A glutamate on one helix of the tail terminator from Caudoviricetes, the tailed phages, puts a negative charge beside a shallow stretch of alanine and glycine. Together with a second helix rich in histidine and arginine, it forms the site considered here. The binder is a nanobody of 113 residues.

Target sequence, possibly one domain of the protein: MSDPYAELVSYLHEAGQVVYTELPHDAPLHRLPCIDLQPAGPDVRLGGLNALGGDLVSIDVDLYVPVAYWQAGKAAEHARALRHHLSRFRIQSMCVVDVTRPKKLPDRNEHIRRLGMTATLAVMA

Starting nanobody: DVQLQASGGGSVQAGGSLRLSCVASQNISSLDAVGWYRQVPGSQRERVALIMGDFINYAGSVEGRFTISRDNAKNSIYLQMNNLKPEDSAVYYCRAMLVNDYWGQGTQVTVSS

This is the structural model for those sequences.
């Protein structure tokens, strides 16, 4: 069974993105813009795939950027492009079936801004 | 069903400049991820520059010397290469990550010392 996190990391790396699934203890601020992938709740069994088995897997995709990047309007366009790119993800074992509209997440420090979206994948067992 | 045609390669002396062009046979959106890659025989193809929306990524070895741009009205992707070094010699390929993943045929860049 393919790991949807590993597949998304690979897909986003191919598009030149810096991607984390566990933020490094000492590194991420100088690697901006970057993307953090986190679980967005439990996996849900696909009813229409019962004979073959399958799940819906939801993944939060959070874009972290420097304040200057945000203030220049670059984060909004980057997030729209990221949503567009994610919506095209398809391999033999899984594909993205939905990506929510990017929205601003609460600030955690004065140097960083965040935009979040949720990608939902149909994953074959 | 999308073709990418790369051009603009050639031979130059170290310190020289070249501008690569890549034309797509169909529309490229400003939201599409597009880029330039290069390959030296016997090595893996490496990313040189990529643009996706307003995000631009350069390989560390070319940052400050190369500039990627695109003209969506002309379905074109460009790479301006300044202060060229012998280690920049390679076949350069454009890439467009659309519904499918498309590559240009390559254009040779040769930098002599």
């Amino acid at each position: 069974m393919s790991d949807p996190y590993a597949e998304l990391v690979s897909y986003l790396h191919e598009a030149g993105q810096v991607v984390y699934t566990e933020l490094p203890h000492d590194a991420p601020l100088h690697r901006l813009p970057c993307i953090d992938l986190q679980p967005a709740g439990p996996d849900v069994r696909l009813g229409g795939l019962n004979a073959l088995g399958g799940d819906l897997v939801s993944i939060d995709v959070d874009l972290y950027v420097p304040v200057a990047y945000w203030q220049a309007g670059k984060a909004a366009e980057h997030a729209r492009a990221l949503r567009h790119h994610l919506s095209r993800f398809r391999i033999q074992s899984m594909c993205v079936v939905d990506v929510t509209r990017p929205k601003k997440l609460p600030d955690r420090n004065e140097h960083i801004r965040r935009l979040g979206m949720t990608a939902t994948l149909a994953v074959m067992a | 069903d999308v073709q990418l045609q790369a051009s603009g390669g050639g031979s130059v002396q170290a310190g020289g400049s070249l501008r690569l062009s890549c034309v797509a046979s169909q529309n490229i959106s400003s939201l599409d991820a597009v880029g330039w890659y290069r390959q030296v025989p016997g090595s893996q193809r490496e990313r040189v520059a990529l643009i996706m929306g307003d995000f631009i990524n350069y390989a560390g070895s070319v940052e400050g010397r190369f500039t990627i741009s695109r003209d969506n009205a002309k379905n074109s992707i460009y790479l301006q290469m300044n202060n060229l070094k012998p280690e920049d010699s390679a076949v350069y390929y454009c890439r467009a990550m659309l519904v499918n993943d498309y590559w240009g045929q390559g254009t040779q860049v040769t930098v002599s010392s």

Numbering is sequential along each chain and follows no antibody scheme. All structures and outcomes here are computed predictions, untested by experiment.

At the start, the binder's CDR1 meets the target's second helix: Leu31 rests against Arg80, Ala81 and His84, while Asp32 hydrogen-bonds to His84 and forms a salt bridge with Arg88. From CDR2, Met52 and Phe55 lie around the target's Gln17. From CDR3, Arg95 pairs with that glutamate, the target's Glu14.

Trial 1 combines p.Ala33Thr in CDR1 with p.Val99Tyr in CDR3. Once they are made, the predicted interaction with the target is strengthened. Thr33 only grazes the target's His85, where alanine grazed Ala15 too, and Tyr99 extends a faint contact with the target's Arg88 to Arg90. The binder's Met52 gains the target's His78, while Phe55 loses Gly16. These small shifts do not clearly explain the gain or credit either edit. The pair becomes the current lead.

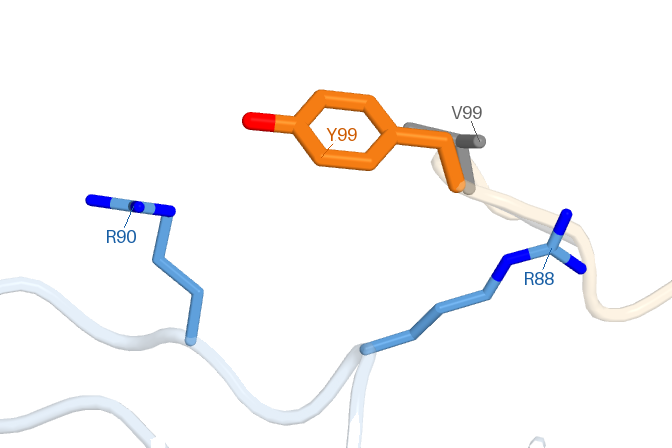
The p.Val99Tyr edit near the target's Arg88 and Arg90, with the old side chain gray, the new one orange and target residues blue. The close-ups each come from a single predicted structure, whose polar contacts are dashed; a bond that most other predictions lack is treated as absent in the text.

Trial 2 makes p.Asp54Glu in CDR2. This variant is expected to bind on par with the current lead. Both acids lie against the target's Lys74 and Glu77, so the extra methylene seems to offer nothing new, although the binder's Arg47 picks up the target's Gly16. Asp54 stays.

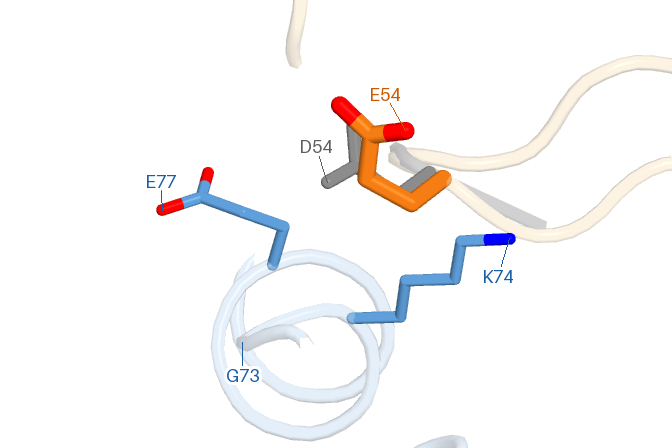
The p.Asp54Glu edit beside the target's Gly73, Lys74 and Glu77.

Trial 3 is p.Met97Pro in CDR3. In this model, it appears to leave the binder far worse at binding. Methionine lies across the target's Glu14, Ala15 and His85; with proline, the binder cannot be placed reliably. Proline has less reach, lacks a backbone NH and restricts the chain, any of which could be responsible.

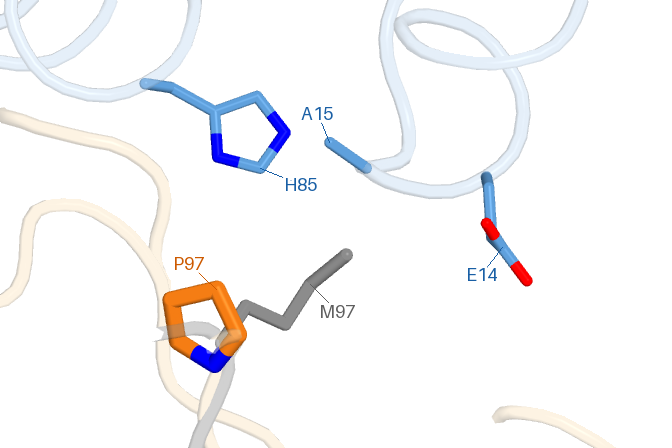
The p.Met97Pro variant laid onto the earlier pose, near the target's Glu14, Ala15 and His85.

Trial 4 tests p.Asp32Tyr in CDR1. Relative to the current lead, it makes a far poorer predicted binder, with no dependable binding mode. Aspartate's compact carboxylate serves both His84 and Arg88 of the target. A bulky, neutral tyrosine cannot form the salt bridge, which is a likely cause.

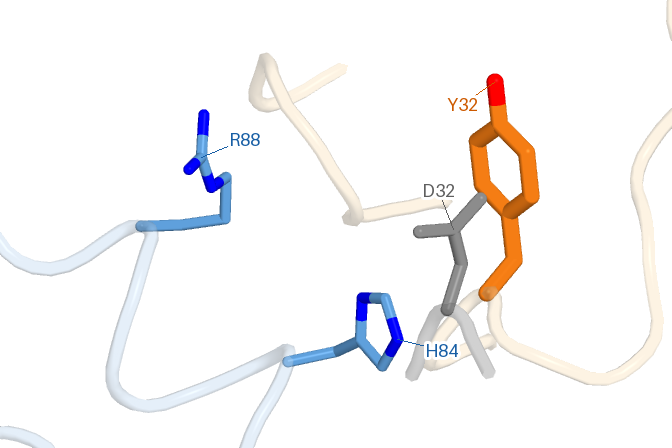
The p.Asp32Tyr edit with the target's His84 and Arg88.

Trial 5 brings together p.Leu31Phe, p.Gly53Ala and p.Arg95Val. Predicted binding worsens sharply, and the complex becomes uncertain. In the current lead, Leu31 rests on the target's Arg80 and His84, Gly53 in CDR2 skims Glu77 and Ala81, and Arg95 pairs with Glu14. The edits add bulk at the first two sites and remove the charge at the third, so the blame cannot be assigned.

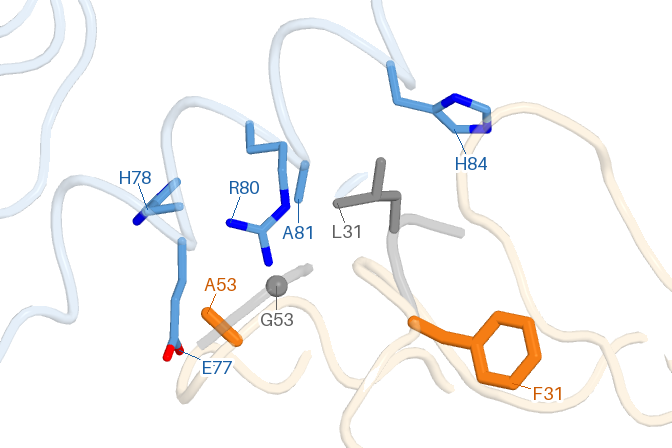
The p.Gly53Ala and p.Leu31Phe edits along the target's Glu77, His78, Arg80, Ala81 and His84.

Trial 6 pairs p.Gly53Leu with p.Phe55Asp, both in CDR2. With these made, the modelled interaction is severely undermined, and no trustworthy arrangement emerges. Leucine may crowd the target helix that glycine merely skims. Aspartate, meanwhile, puts a charge where an aromatic ring covered the target's Gln17, Pro33 and His78.

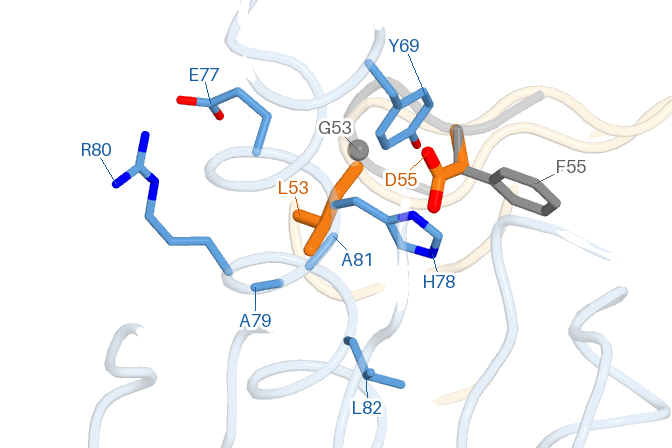
The p.Phe55Asp and p.Gly53Leu variant laid onto the earlier pose, near the target's Tyr69, Glu77, His78 and Ala81.

Trial 7 makes p.Thr33Ile and p.Leu98Trp. The variant is predicted to bind much more weakly than the current lead. Thr33 and Leu98 only brush the target's His85 and Arg88, respectively, yet their replacements leave the binder's position unresolved. A light contact need not mean spare room, and either larger side chain may be hard to accommodate.

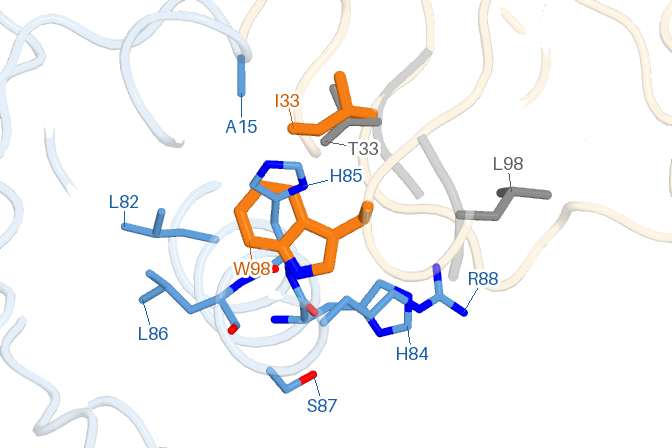
The p.Leu98Trp and p.Thr33Ile variant laid onto the earlier pose, near the target's Ala15, His84, His85 and Arg88.

Trial 8 combines p.Asp32Glu and p.Phe55His. In this model, they appear to leave the binder much worse at binding, without a credible docked position. Both look conservative. However, glutamate's extra length could misalign the bonds to the target's His84 and Arg88, and histidine offers a smaller, more polar ring to Gln17, Pro33 and His78.

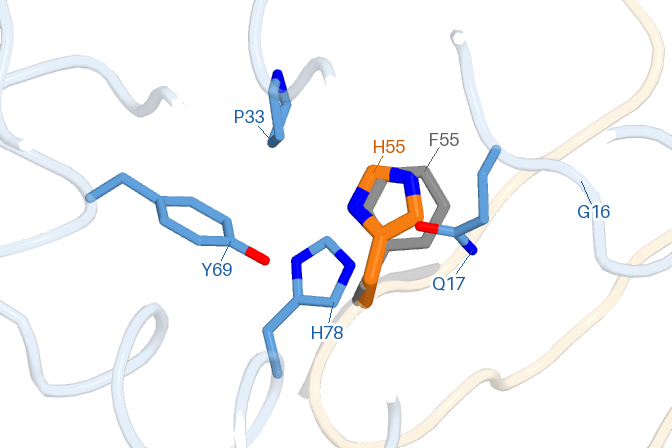
The p.Phe55His edit laid onto the earlier pose, among the target's Gly16, Gln17, Pro33, Tyr69 and His78.

Trial 9 is p.Arg95Tyr in CDR3. Relative to the current lead, it gives a far poorer predicted binder, whose placement is in doubt. Arginine both leans on the target's Glu14 and balances its charge. Tyrosine can donate a hydrogen bond but cannot form an ion pair, which suggests that the salt bridge matters.

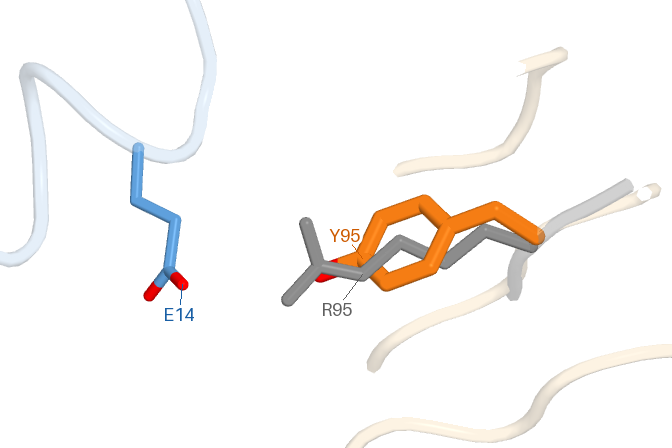
The p.Arg95Tyr variant laid onto the earlier pose, beside the target's Glu14.

Trial 10 makes p.Leu50Ala in CDR2, with p.Leu98Met and the reversion p.Tyr99Val in CDR3. Predicted binding improves. Ala50 keeps leucine's contact with the target's Ala15. Met98 turns a glancing contact with the target's Arg88 into a backbone hydrogen bond, and Val99 brushes Arg88 but no longer Arg90.

Elsewhere, the binder's Thr33 settles against Ala15, its Tyr37 bonds to the backbone of Glu14, and its Arg47 meets Gly16. Its Asp54 loses the target's Lys74, and its Met97 loses Ala15. A smaller residue 50 may allow closer seating, but no edit is isolated. All three carry forward in the current lead.

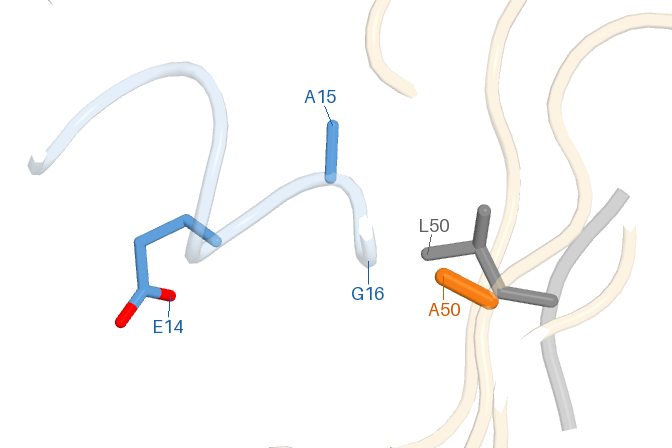
The p.Leu50Ala edit facing the target's Glu14, Ala15 and Gly16.

Trial 11 tests p.Leu31Phe alone. Once it is made, the predicted interaction is greatly undermined. Leucine fits against the target's Arg80, Ala81 and His84, whereas phenylalanine keeps no consistent contact, although the binder's Asp32 now leans on His84. The rigid ring probably suits this helix surface less well. This edit could also suffice to explain trial 5.

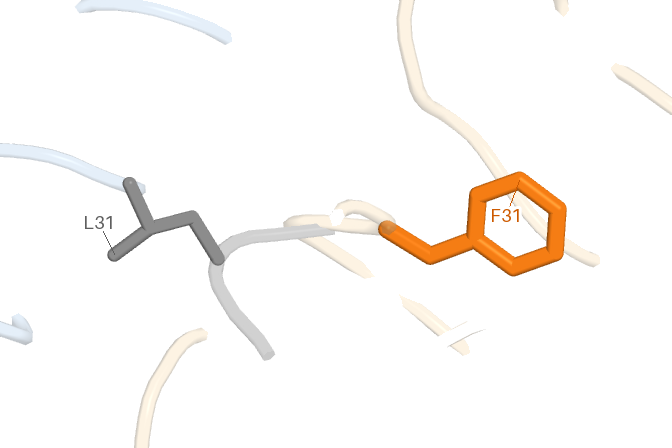
The p.Leu31Phe edit, with the old binder laid onto the new pose and no target residue close enough to draw.

Trial 12 pairs p.Asp32Leu with p.Met98Gly. The variant is expected to bind far more weakly than the current lead, and no convincing complex forms. Leucine cannot reproduce aspartate's polar bonds to the target's His84 and Arg88. Glycine could still make residue 98's backbone bond to Arg88, but its flexibility may loosen CDR3.

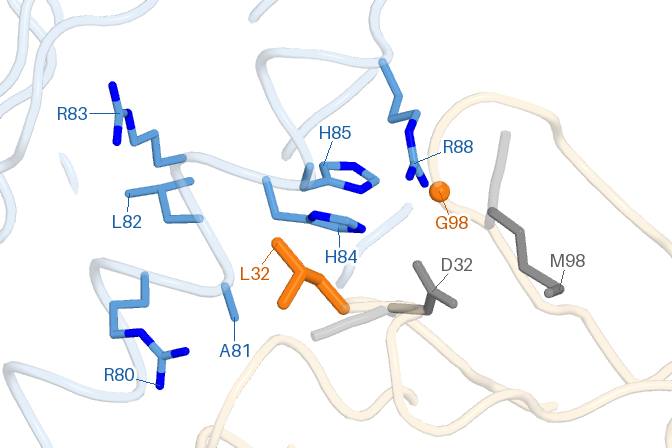
The p.Asp32Leu and p.Met98Gly variant laid onto the earlier pose, near the target's His84, His85 and Arg88.

Trial 13 makes p.Leu31Trp and p.Thr33Ser in CDR1. In this model, they appear to leave the binder far worse at binding. Trp31 reaches the target's Arg80 and His84 but misses Ala81. Ser33, lacking threonine's methyl group, loses the target's Ala15 and only grazes His85. The binder's Asp54 and Met97 regain Lys74 and Ala15, respectively, which apparently cannot compensate for a poorer CDR1 fit.

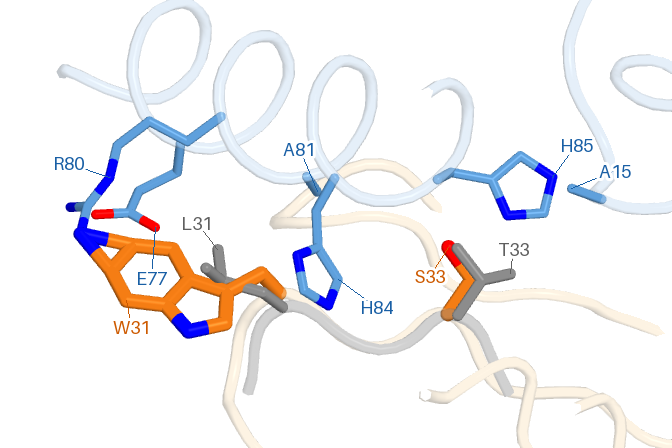
The p.Leu31Trp and p.Thr33Ser edits near the target's Ala15, Arg80, Ala81, His84 and His85.

Trial 14 combines p.Phe55Ala, p.Met98Asp and p.Val99Leu. Relative to the current lead, they make a much poorer predicted binder that cannot be reliably positioned. Alanine removes the ring covering the target's Gln17, Pro33 and His78. The other edits alter the CDR3 residues that bond to or brush the target's Arg88. Aspartate might be expected to suit that arginine, but any benefit is hidden in this combination.

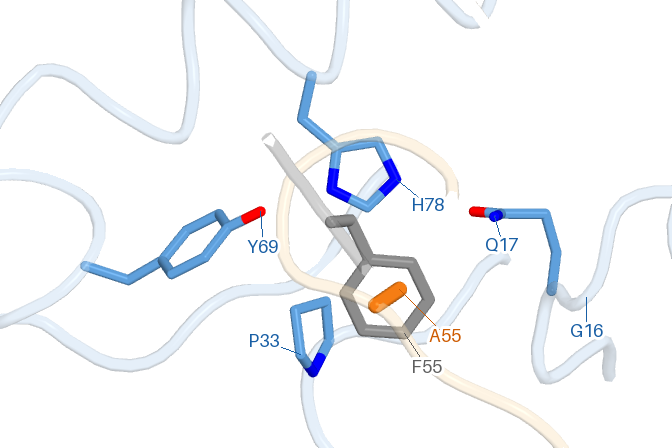
The p.Phe55Ala edit among the target's Gly16, Gln17, Pro33, Tyr69 and His78.

Trial 15 makes p.Ala50Leu, p.Asn57Ile and p.Arg95Lys. Predicted binding worsens greatly, leaving the binding mode unclear. Leu50, facing the target's Ala15, was accommodated in earlier leads, so suspicion falls more on the others. Isoleucine in CDR2 cannot make asparagine's side-chain hydrogen bond to the backbone of the target's Gly16. Lysine keeps the charge for Glu14, but has less reach than arginine and lacks its flat guanidinium group.

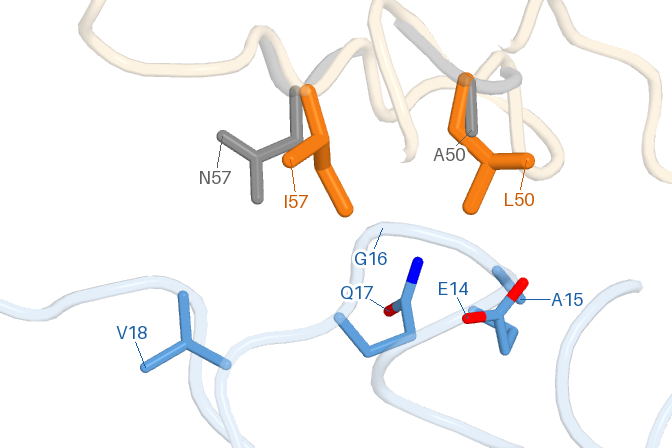
The p.Asn57Ile and p.Ala50Leu variant laid onto the earlier pose, along the target's Glu14 to Val18.

Trial 16 combines p.Asp32Ser, p.Ala50Tyr and p.Phe55Asn. With these made, the computed interaction is severely undermined, and no reliable placement is found. Serine gives up the salt bridge to the target's Arg88, tyrosine may crowd Ala15, and asparagine removes the aromatic surface against Gln17, Pro33 and His78. Any of these could be enough.

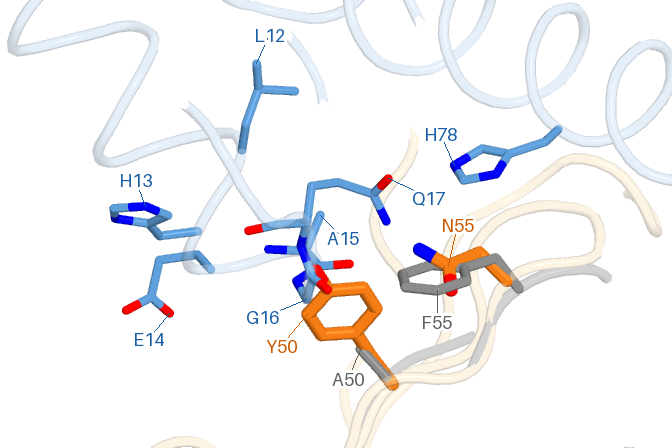
The p.Phe55Asn and p.Ala50Tyr variant laid onto the earlier pose, near the target's Glu14, Ala15, Gly16, Gln17 and His78.

Trial 17 is p.Met97Phe. This variant is predicted to bind more strongly than the current lead. Methionine now rests only on the target's His85, while phenylalanine spans Tyr11, Glu14, Ala15 and His85. The binder's Val99 also gains a backbone hydrogen bond to the target's Arg90. A broad ring seems to fill the space between the helices, which proline could not do in trial 3. The edit joins the current lead.

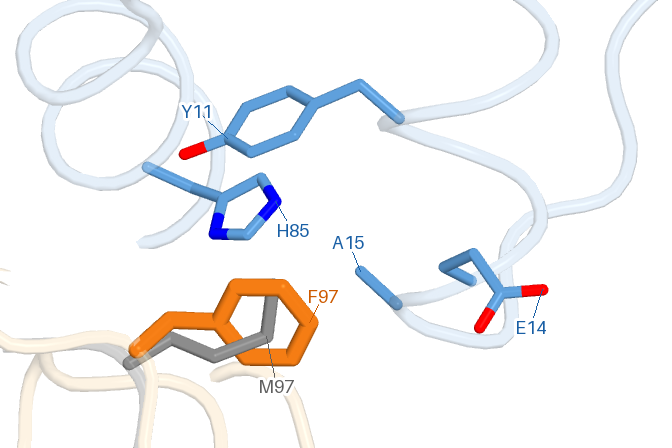
The p.Met97Phe edit among the target's Tyr11, Glu14, Ala15 and His85.

Trial 18 pairs p.Leu31Val with p.Ala50Ile. In this model, they appear to leave the binder much worse at binding. The shorter Val31 keeps the target's His84 but loses Arg80 and Ala81, while Ile50 still meets Ala15. The binder's Thr33 trades Ala15 for a hydrogen bond to His85, and its Asp54 comes close to the like-charged Glu77. The backbone bonds from Met98 to Arg88 and Val99 to Arg90 disappear. Either edit may have shifted the whole binder.

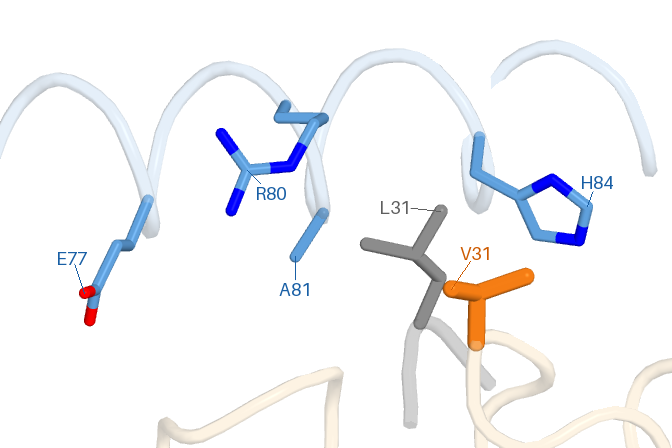
The p.Leu31Val edit beside the target's Glu77, Arg80, Ala81 and His84.

The best design overall comes from trial 17 and differs from the start by p.Ala33Thr, p.Leu50Ala, p.Met97Phe and p.Leu98Met. It is predicted to bind far better than the starting nanobody, and its interface is modelled with confidence.

Final sequence: DVQLQASGGGSVQAGGSLRLSCVASQNISSLDTVGWYRQVPGSQRERVAAIMGDFINYAGSVEGRFTISRDNAKNSIYLQMNNLKPEDSAVYYCRAFMVNDYWGQGTQVTVSS

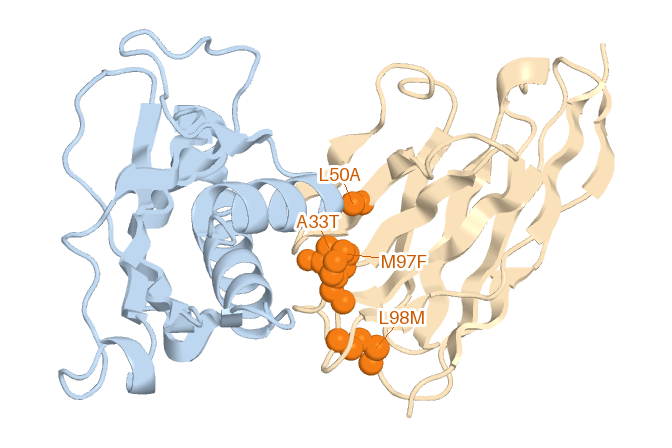
The final complex, with the target pale blue, the binder pale orange and side chains that differ from the start as orange spheres.

For this target, the predictions favor two charged anchors on the binder: Asp32 for the target's His84 and Arg88, and Arg95 for its Glu14. They also favor hydrophobic residues of particular shapes, namely Leu31 against the target's Arg80, Ala81 and His84, and Phe97 between Tyr11 and His85. Single edits support all four positions.

Evidence from combined edits is less certain, but favors keeping the binder's Phe55 over the target's Gln17, Pro33 and His78, with small residues at binder positions 33, 50 and 53. The binder's Met52 is never varied, but lies against the target's Gln17, Ala81, Leu82 and His85. Around this core, the binder's Tyr37, Arg47 and Asn57 hydrogen-bond to the target's backbone, while Met98, Val99 and Asn100 hold its Arg88 and Arg90.

The predictions argue against losing either anchor's charge, placing proline at 97, putting an aromatic ring at 31 or removing the one at 55. Even conservative replacements at 32 and 95 deserve caution, since they appear only in variants predicted to bind much more weakly.